The starting design was a nanobody of 123 residues, modelled against the RRM domain of human Negative elongation factor E. Any effect on binding described here was predicted by computation, as were the structures, and nothing was measured.

Target sequence: NTLYVYGEDMTPTLLRGAFSPFGNIIDLSMDPPRNCAFVTYEKMESADQAVAELNGTQVESVQLKVNIARK

Starting nanobody sequence: QVQLQESGGGLVQAGGSLRLSCAASGRTFSTFTMGWFRQAPGKEREFVTAIRWSAGVENYADSVKGRFTISRDNAKNTAYLQMNSLKPEDTAVYYCAGWGRPEGVQGVIKFYWGQGTQVTVSS

In silico complex, binder last:
């Protein structure tokens, strides 16, 4: 139920905005030097929906890659 | 276009309560999400809470869980933020935000922002 997110110049605001619609987020960690983040939803269904909706989309000025993170 | 208008900010004593409102006008979508961010002087804008308009899914920042409640009135296209047990560290400009896909455009998500309303919590 954790997503790996890649995008250049991501911000906490952008991630919270883009990922909030799909379910309750219980953890968000960012690694700005590596242009990546991990988003953990309470429910696995939310993670699946987020991948389907957000992978390959442009949110504001950021092109996102979104995949299910293992474990 | 979506336009957002906040109201309800002000000065309140620590431990007190305030209720913010955000009225949305223009086009609204069933998948549109509304929420609140806040920005204290010298800090970056931070997430407070959001509610998914169609499903009622709520998210809260850890710092406000149990104290703040977001709700919506679909008939008025208005989101509300009930802030209880306020602390001086809640002092900030609170921005209403909305986000979702623009009508007829796939693969793009846009953010819309209100003007902000000041909330000041005195000790």
């Amino acid at each position: 139920n954790t997503l790996y997110v890649y995008g250049e110049d991501m911000t906490p605001t952008l991630l919270r905005g883009a990922f909030s619609p799909f379910g309750n987020i219980i953890d968000l960690s960012m690694d700005p030097p590596r242009n990546c983040a991990f988003v953990t939803y309470e429910k696995m269904e939310s993670a699946d929906q987020a991948v389907a909706e957000l992978n390959g989309t442009q949110v504001e000025s950021v092109q996102l890659k979104v995949n299910i993170a293992r474990k | 276009q979506v336009q957002l208008q906040e109201s309800g900010g002000g000065l309140v004593q620590a431990g007190g309560s305030l209720r913010l409102s955000c009225a949305a006008s223009g086009r609204t979508f069933s998948t549109f999400t509304m929420g609140w961010f806040r920005q204290a002087p010298g800090k970056e804008r931070e997430f407070v809470t959001a509610i998914r308009w169609s499903a009622g899914v709520e998210n809260y920042a850890d710092s406000v869980k149990g104290r703040f409640t977001i709700s919506r009135d679909n008939a008025k296209n208005t989101a509300y933020l009930q802030m209880n047990s306020l602390k001086p560290e809640d002092t900030a400009v609170y921005y209403c935000a909305g986000w979702g896909r623009p009508e007829g455009v796939q693969g793009v998500i846009k953010f819309y922002w209100g003007q902000g309303t000041q909330v000041t919590v005195s000790s």

Residues are numbered sequentially along each chain rather than by an antibody scheme. The nanobody lay along the target helix that includes T13 to F22. Its framework residues F37 and W113 rested on target T13, and F47 on target R16. T33 of CDR1 and R52 of CDR2 flanked target P21, while N59 hydrogen-bonded to the backbone of target S20 and G23.

CDR3 reached from this helix to a second helix and the strand beyond it. Binder W99 covered target G17, and R101 formed a salt bridge with target E53. Binder G107 and I109 paired with the target backbone at Q58 and E60, and F111 lay among target L14, G17, V59 and E60.

The G107R mutant, altered in CDR3, was built from the starting design and was predicted to be the stronger binder. Glycine had offered only a backbone hydrogen bond to target Q58. Arginine kept it, lay along target G56 and T57, and hydrogen-bonded to T57 and the backbone of A52 and N55. Carbonyls left exposed at the end of a helix are good partners for a guanidinium group, which probably explains the gain. This mutant became the running best.

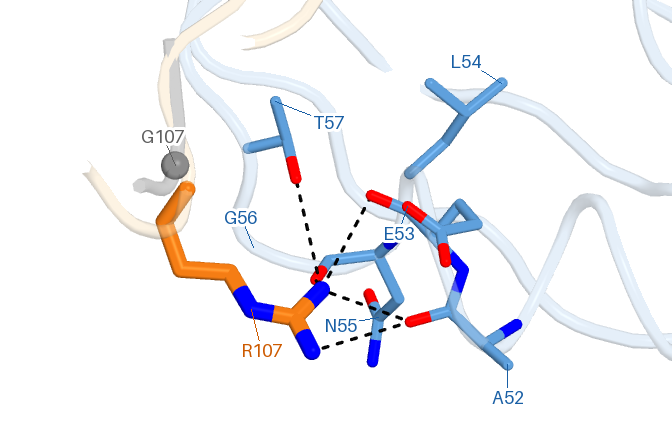
G107R beside target A52 to T57, with the old side chain in gray, the new one in orange and target residues in blue. In every panel, a dashed line is a polar contact in that particular model; the discussion ignores those that don't recur across predictions.

Under W99F, R107F and F111Y together, all in CDR3, interaction with the target was predicted to be strongly disfavoured. The mutant could not be placed reliably, so its contacts were unknown. Phenylalanine lacks the side-chain donors that W99 and R107 had used, and tyrosine brought a hydroxyl to a largely nonpolar site, but the damage could not be assigned to any one mutation. None was kept.

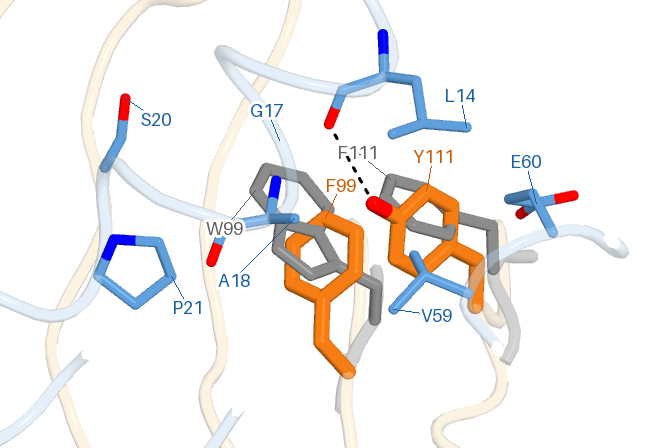
W99F and F111Y, with target L14, G17, A18, S20, P21, V59 and E60.

Under W99I alone, the modelled interface became stronger. Isoleucine still covered target G17 but gave up the tryptophan's hydrogen bond to that residue's backbone. Elsewhere, binder F111 regained a contact with target L14, and binder R52 lost a hydrogen bond to the backbone of target P21. A glycine leaves a helix surface open to close approach, and a compact hydrophobic residue may have fitted there better than an indole. W99I joined G107R in the running best.

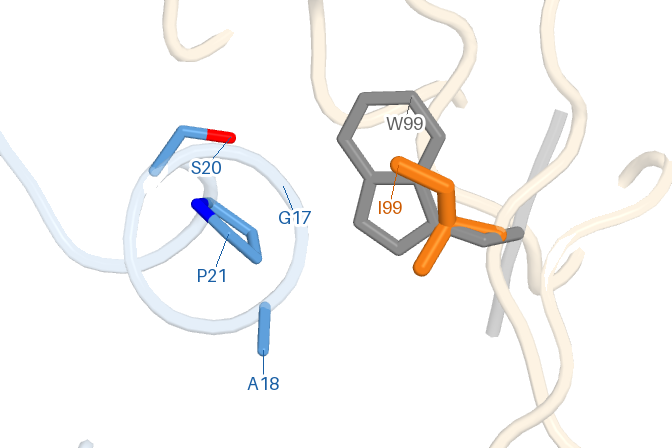
W99I, with target G17, A18, S20 and P21.

With I109Y in CDR3, the binder was predicted to hold the target far less firmly. Tyrosine preserved the isoleucine's contacts with target T57 and V59 and its backbone pairing, and also reached L54 and hydrogen-bonded to E53. Binder N59 gained a bond to the backbone of target N24, while binder R107 lost its bond to target T57. The ring may have crowded the arginine, although the contacts did not readily explain so large a decline. Isoleucine was retained.

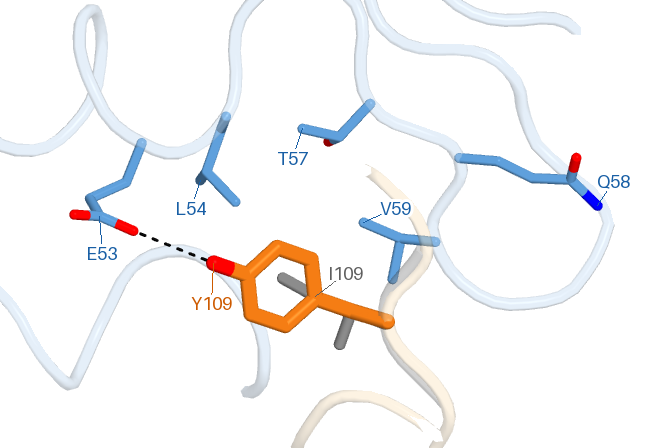
I109Y, with target E53, L54, T57, Q58 and V59.

In a word, the prediction for F29S and T33A in CDR1, combined with R52P in CDR2, was "better". Position 29 made no lasting contact with either side chain. The smaller alanine and proline both still touched target P21, which now also met binder F32 and I99. Binder F47 gained target G17, and W113 left target T13. Trimming the side chains around P21 plausibly let its ring settle into a nonpolar hollow, though the individual contributions were not separated. All three mutations were carried forward.

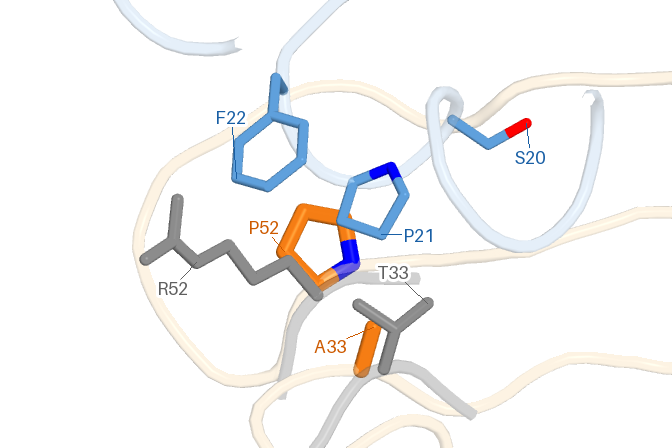
T33A and R52P, with target S20, P21 and F22.

The mutant with E58N in CDR2 and F111W in CDR3 was built from the running best and was predicted to be the weaker binder. Binder residue 58 only grazed target N24 in either form. Tryptophan kept the phenylalanine's contacts with target L14, G17 and E60 but lost V59. Binder I99 also left target G17, while F47 gained packing and a backbone hydrogen bond with target T13. The larger ring may have unseated the binder slightly, but it was not tested alone. Both mutations were dropped.

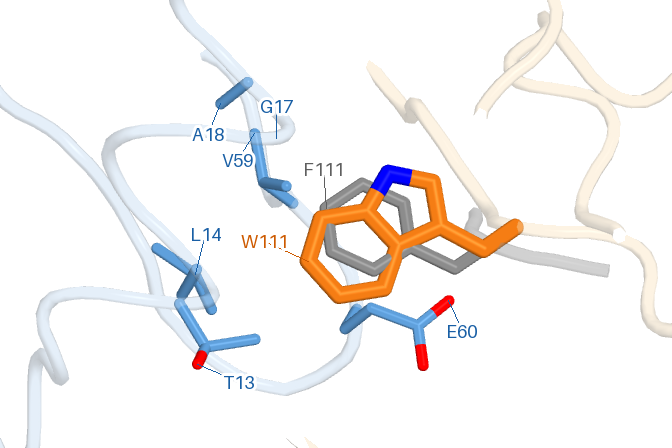
F111W, with target T13, L14, G17, A18, V59 and E60.

Under E58A and K110R, the computed interaction with the target was essentially unaffected. Before and after, binder residue 58 made only glancing contact with target N24, as did CDR3 residue 110 with target E60. Both seemed peripheral, and the second mutation preserved a positive charge. The running best was unchanged.

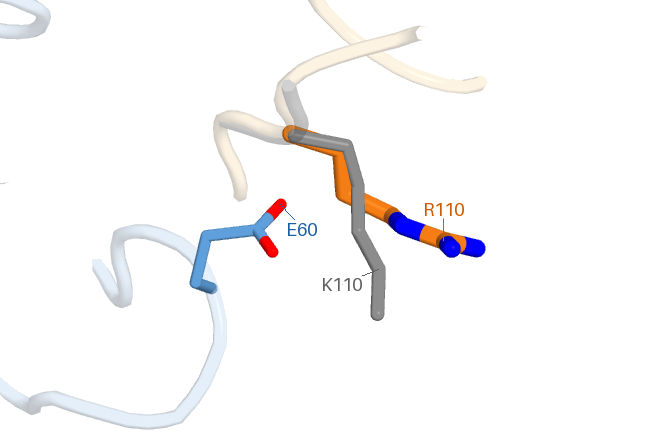
K110R, with target E60.

Under R107S and F111S, the predicted interface became much weaker, and no dependable bound arrangement emerged. R107 had bonded to target T57 and the backbone of A52, E53 and N55, while F111 had filled the space between target L14 and V59. Serine is too short for either role, so CDR3 probably lost both a polar and a hydrophobic anchor. Neither mutation was adopted.

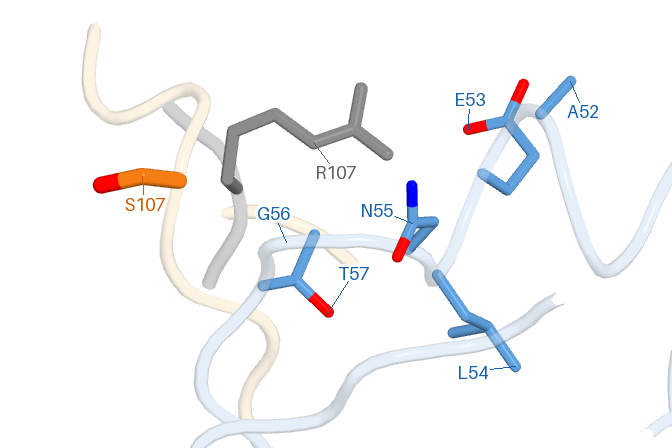
R107S, with target A52 to T57.

With T31I, P52L and V108I, one in each CDR, the binder was expected to hold the target much less firmly. Residue 31 stayed off the interface, residue 108 remained at the fringe of target T57 and Q58, and leucine touched target P21 as proline had. Binder F37 gained target R16 and F111 gained A18, but binder F47, V57 and N59 lost contacts with target G17, G23 and I25, respectively. One possible reading was that leucine wedged CDR2 away from the target. The set was discarded.

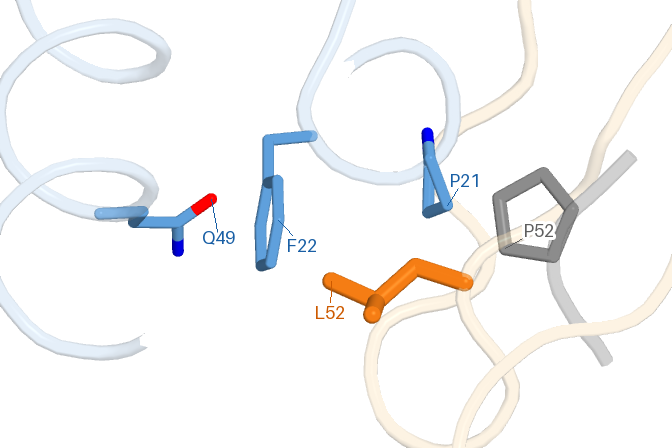
P52L, with target P21, F22 and Q49.

The predicted verdict on F32P, I109L and F111W was "far worse". Proline lost the contact that binder F32 had made with target P21. Leucine exchanged target T57 for A18 and lost the backbone pairing with E60. Tryptophan again missed target V59, binder F47 again gained target T13, and binder I99 lost both G17 and P21. The recurring pattern suggested that tryptophan fitted poorly at 111, although the other mutations also cost contacts. The running best stood.

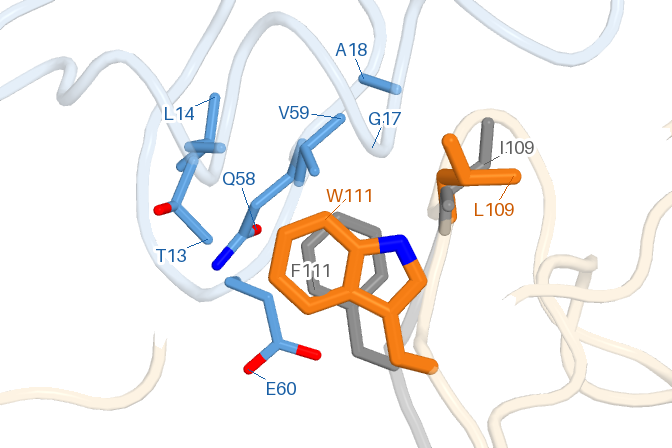
I109L and F111W, with target T13, L14, G17, A18, Q58, V59 and E60.

The mutant carrying S30G in CDR1 and W53L in CDR2 was built from the running best and was predicted to be the stronger binder. Neither position touched the target consistently, before or after, and the only change was that binder I99 lost target P21. The contacts therefore did not explain the gain, which may have arisen from loop conformation. Both mutations entered the running best.

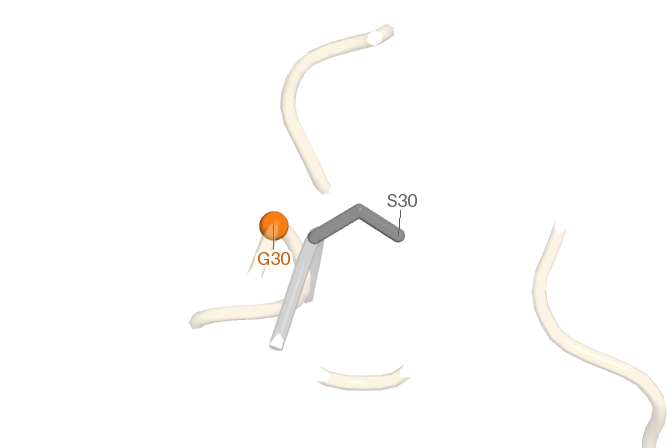
S30G, with no target residue near enough to be drawn.

Under F32I, P52R and N59S, modelled interaction with the target was disfavoured. Isoleucine at 32 lost target P21, while the restored arginine touched P21 and hydrogen-bonded to target Q49. Serine at 59 kept the bond to the backbone of target S20 but lost those to G23 and I25, merely resting against G23 and N24. Binder Y60 and W113 gained contacts as F47 and V57 lost some. The new contacts apparently did not compensate for the aromatic ring and the asparagine's longer polar reach, and the mutant was set aside.

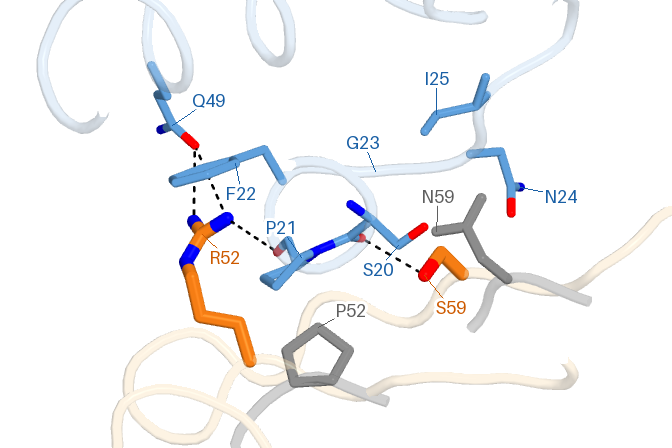
P52R and N59S, with target S20 to I25 and Q49.

Under F32Y, A33F and R107L, the computed interface became far weaker. The binder shifted on the target. Phenylalanine at 33 touched target P21, but binder residues 32 and 52 no longer did, and leucine at 107 retained only the backbone bond to target Q58. Crowding at P21 and the loss of arginine's hydrogen bonds were both plausible causes. None of these mutations was kept.

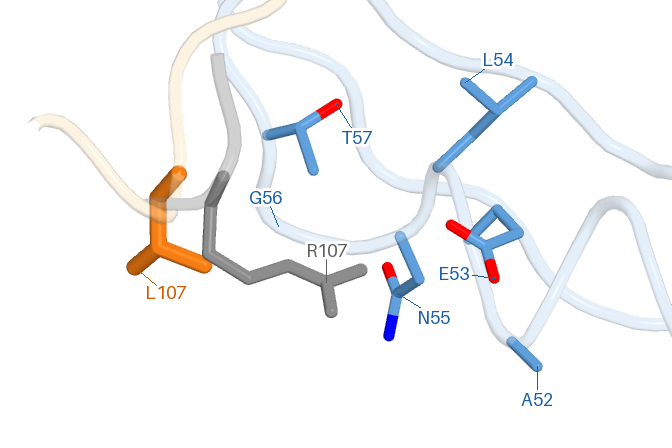
R107L, with target A52 to T57.

With the reversion I99W, the binder was predicted to hold the target far less firmly. Tryptophan recovered its hydrogen bond to target G17 and touched P21, but binder F47 lost target G17, and binder V57 lost target G23 and N24. Isoleucine had now been preferred in two backgrounds, suggesting that the indole's bulk cost more than its hydrogen bond returned. I99 remained.

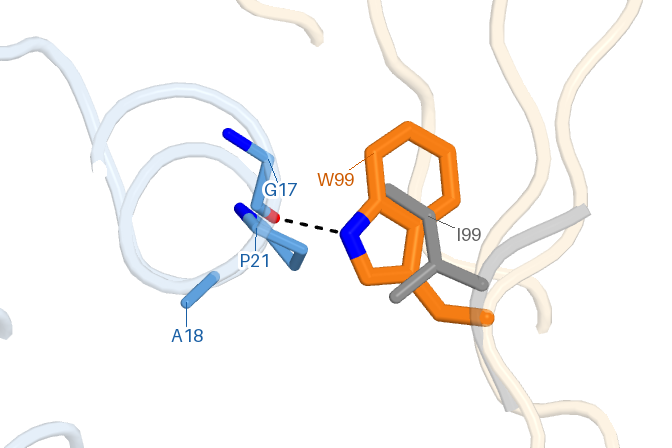
I99W, with target G17, A18 and P21.

Summed up in a word, the prediction for R107Q was "worse". Glutamine kept the bonds to target T57 and Q58 but lost those to the backbone of A52, E53 and N55. This single mutation supported the inference that arginine's length and charged tip, directed at the helix end, mattered more than polarity alone. R107 was retained.

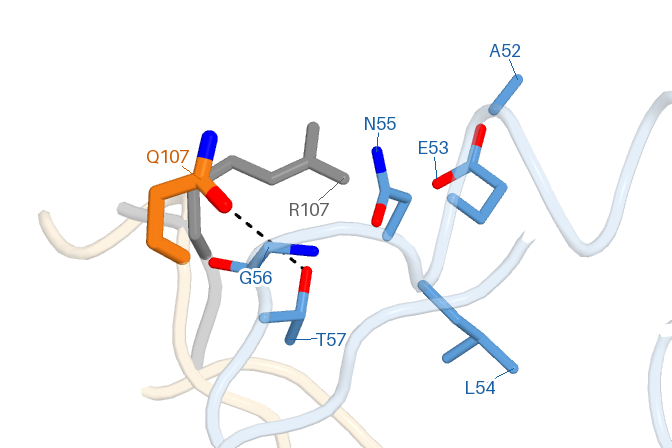
R107Q, with target A52 to T57.

The A33L mutant was built from the running best and was predicted to be much the weaker binder. Leucine touched target S20 as well as P21, and binder W113 regained target T13. However, binder P52, F47 and V57 lost target P21, G17 and G23, respectively, as they had in the mutant containing A33F. A large side chain at 33 thus appeared to prop the surfaces apart, and alanine was kept.

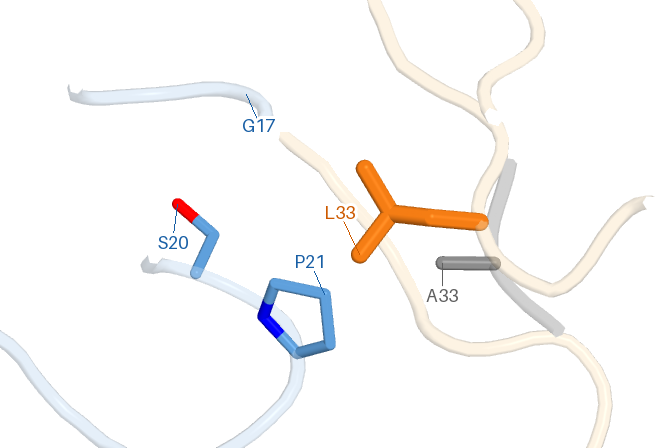
A33L, with target G17, S20 and P21.

The best design overall carried F29S, S30G, T33A, R52P, W53L, W99I and G107R. It was predicted to bind far better than the starting design, and its interface was modelled with confidence.

Final nanobody sequence: QVQLQESGGGLVQAGGSLRLSCAASGRTSGTFAMGWFRQAPGKEREFVTAIPLSAGVENYADSVKGRFTISRDNAKNTAYLQMNSLKPEDTAVYYCAGIGRPEGVQRVIKFYWGQGTQVTVSS

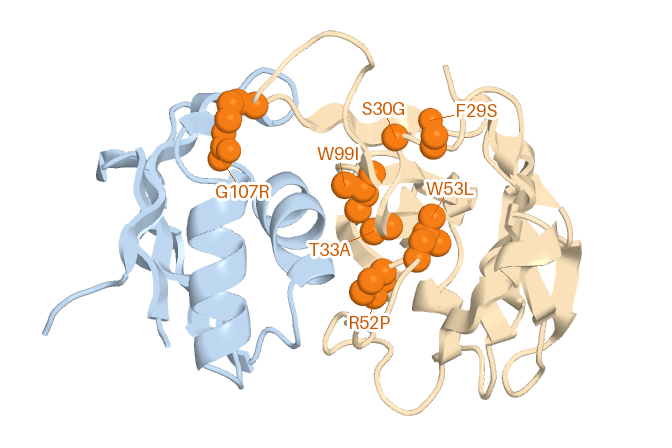
The whole final complex, with the target in pale blue, the binder in pale orange and side chains that differ from the start as orange spheres.

Against this target, the predictions favoured a close nonpolar fit along the first helix, with hydrogen bonds to exposed backbone on either side. Target P21 was best enclosed by binder F32, a small residue at 33 and proline at 52, with the clearest evidence at 33. Target G17 suited a compact isoleucine at 99, with framework F47 alongside. Binder I109 and F111 covered the hydrophobic surface around target V59 and L14 while CDR3 paired with the backbone of Q58 and E60.

The favoured polar anchors were arginine at 107, reaching the end of the second target helix, and asparagine at 59, bonding to the backbone of target S20, G23 and I25, although the latter was never changed alone. The salt bridge from binder R101 to target E53 was present in the final design but went untested. The predictions argued against bulk at 33, 99 and 109 and against shortening R107, and, less directly, against replacing F111. Added contacts at a mutated position were a poor guide when neighbouring residues lost theirs.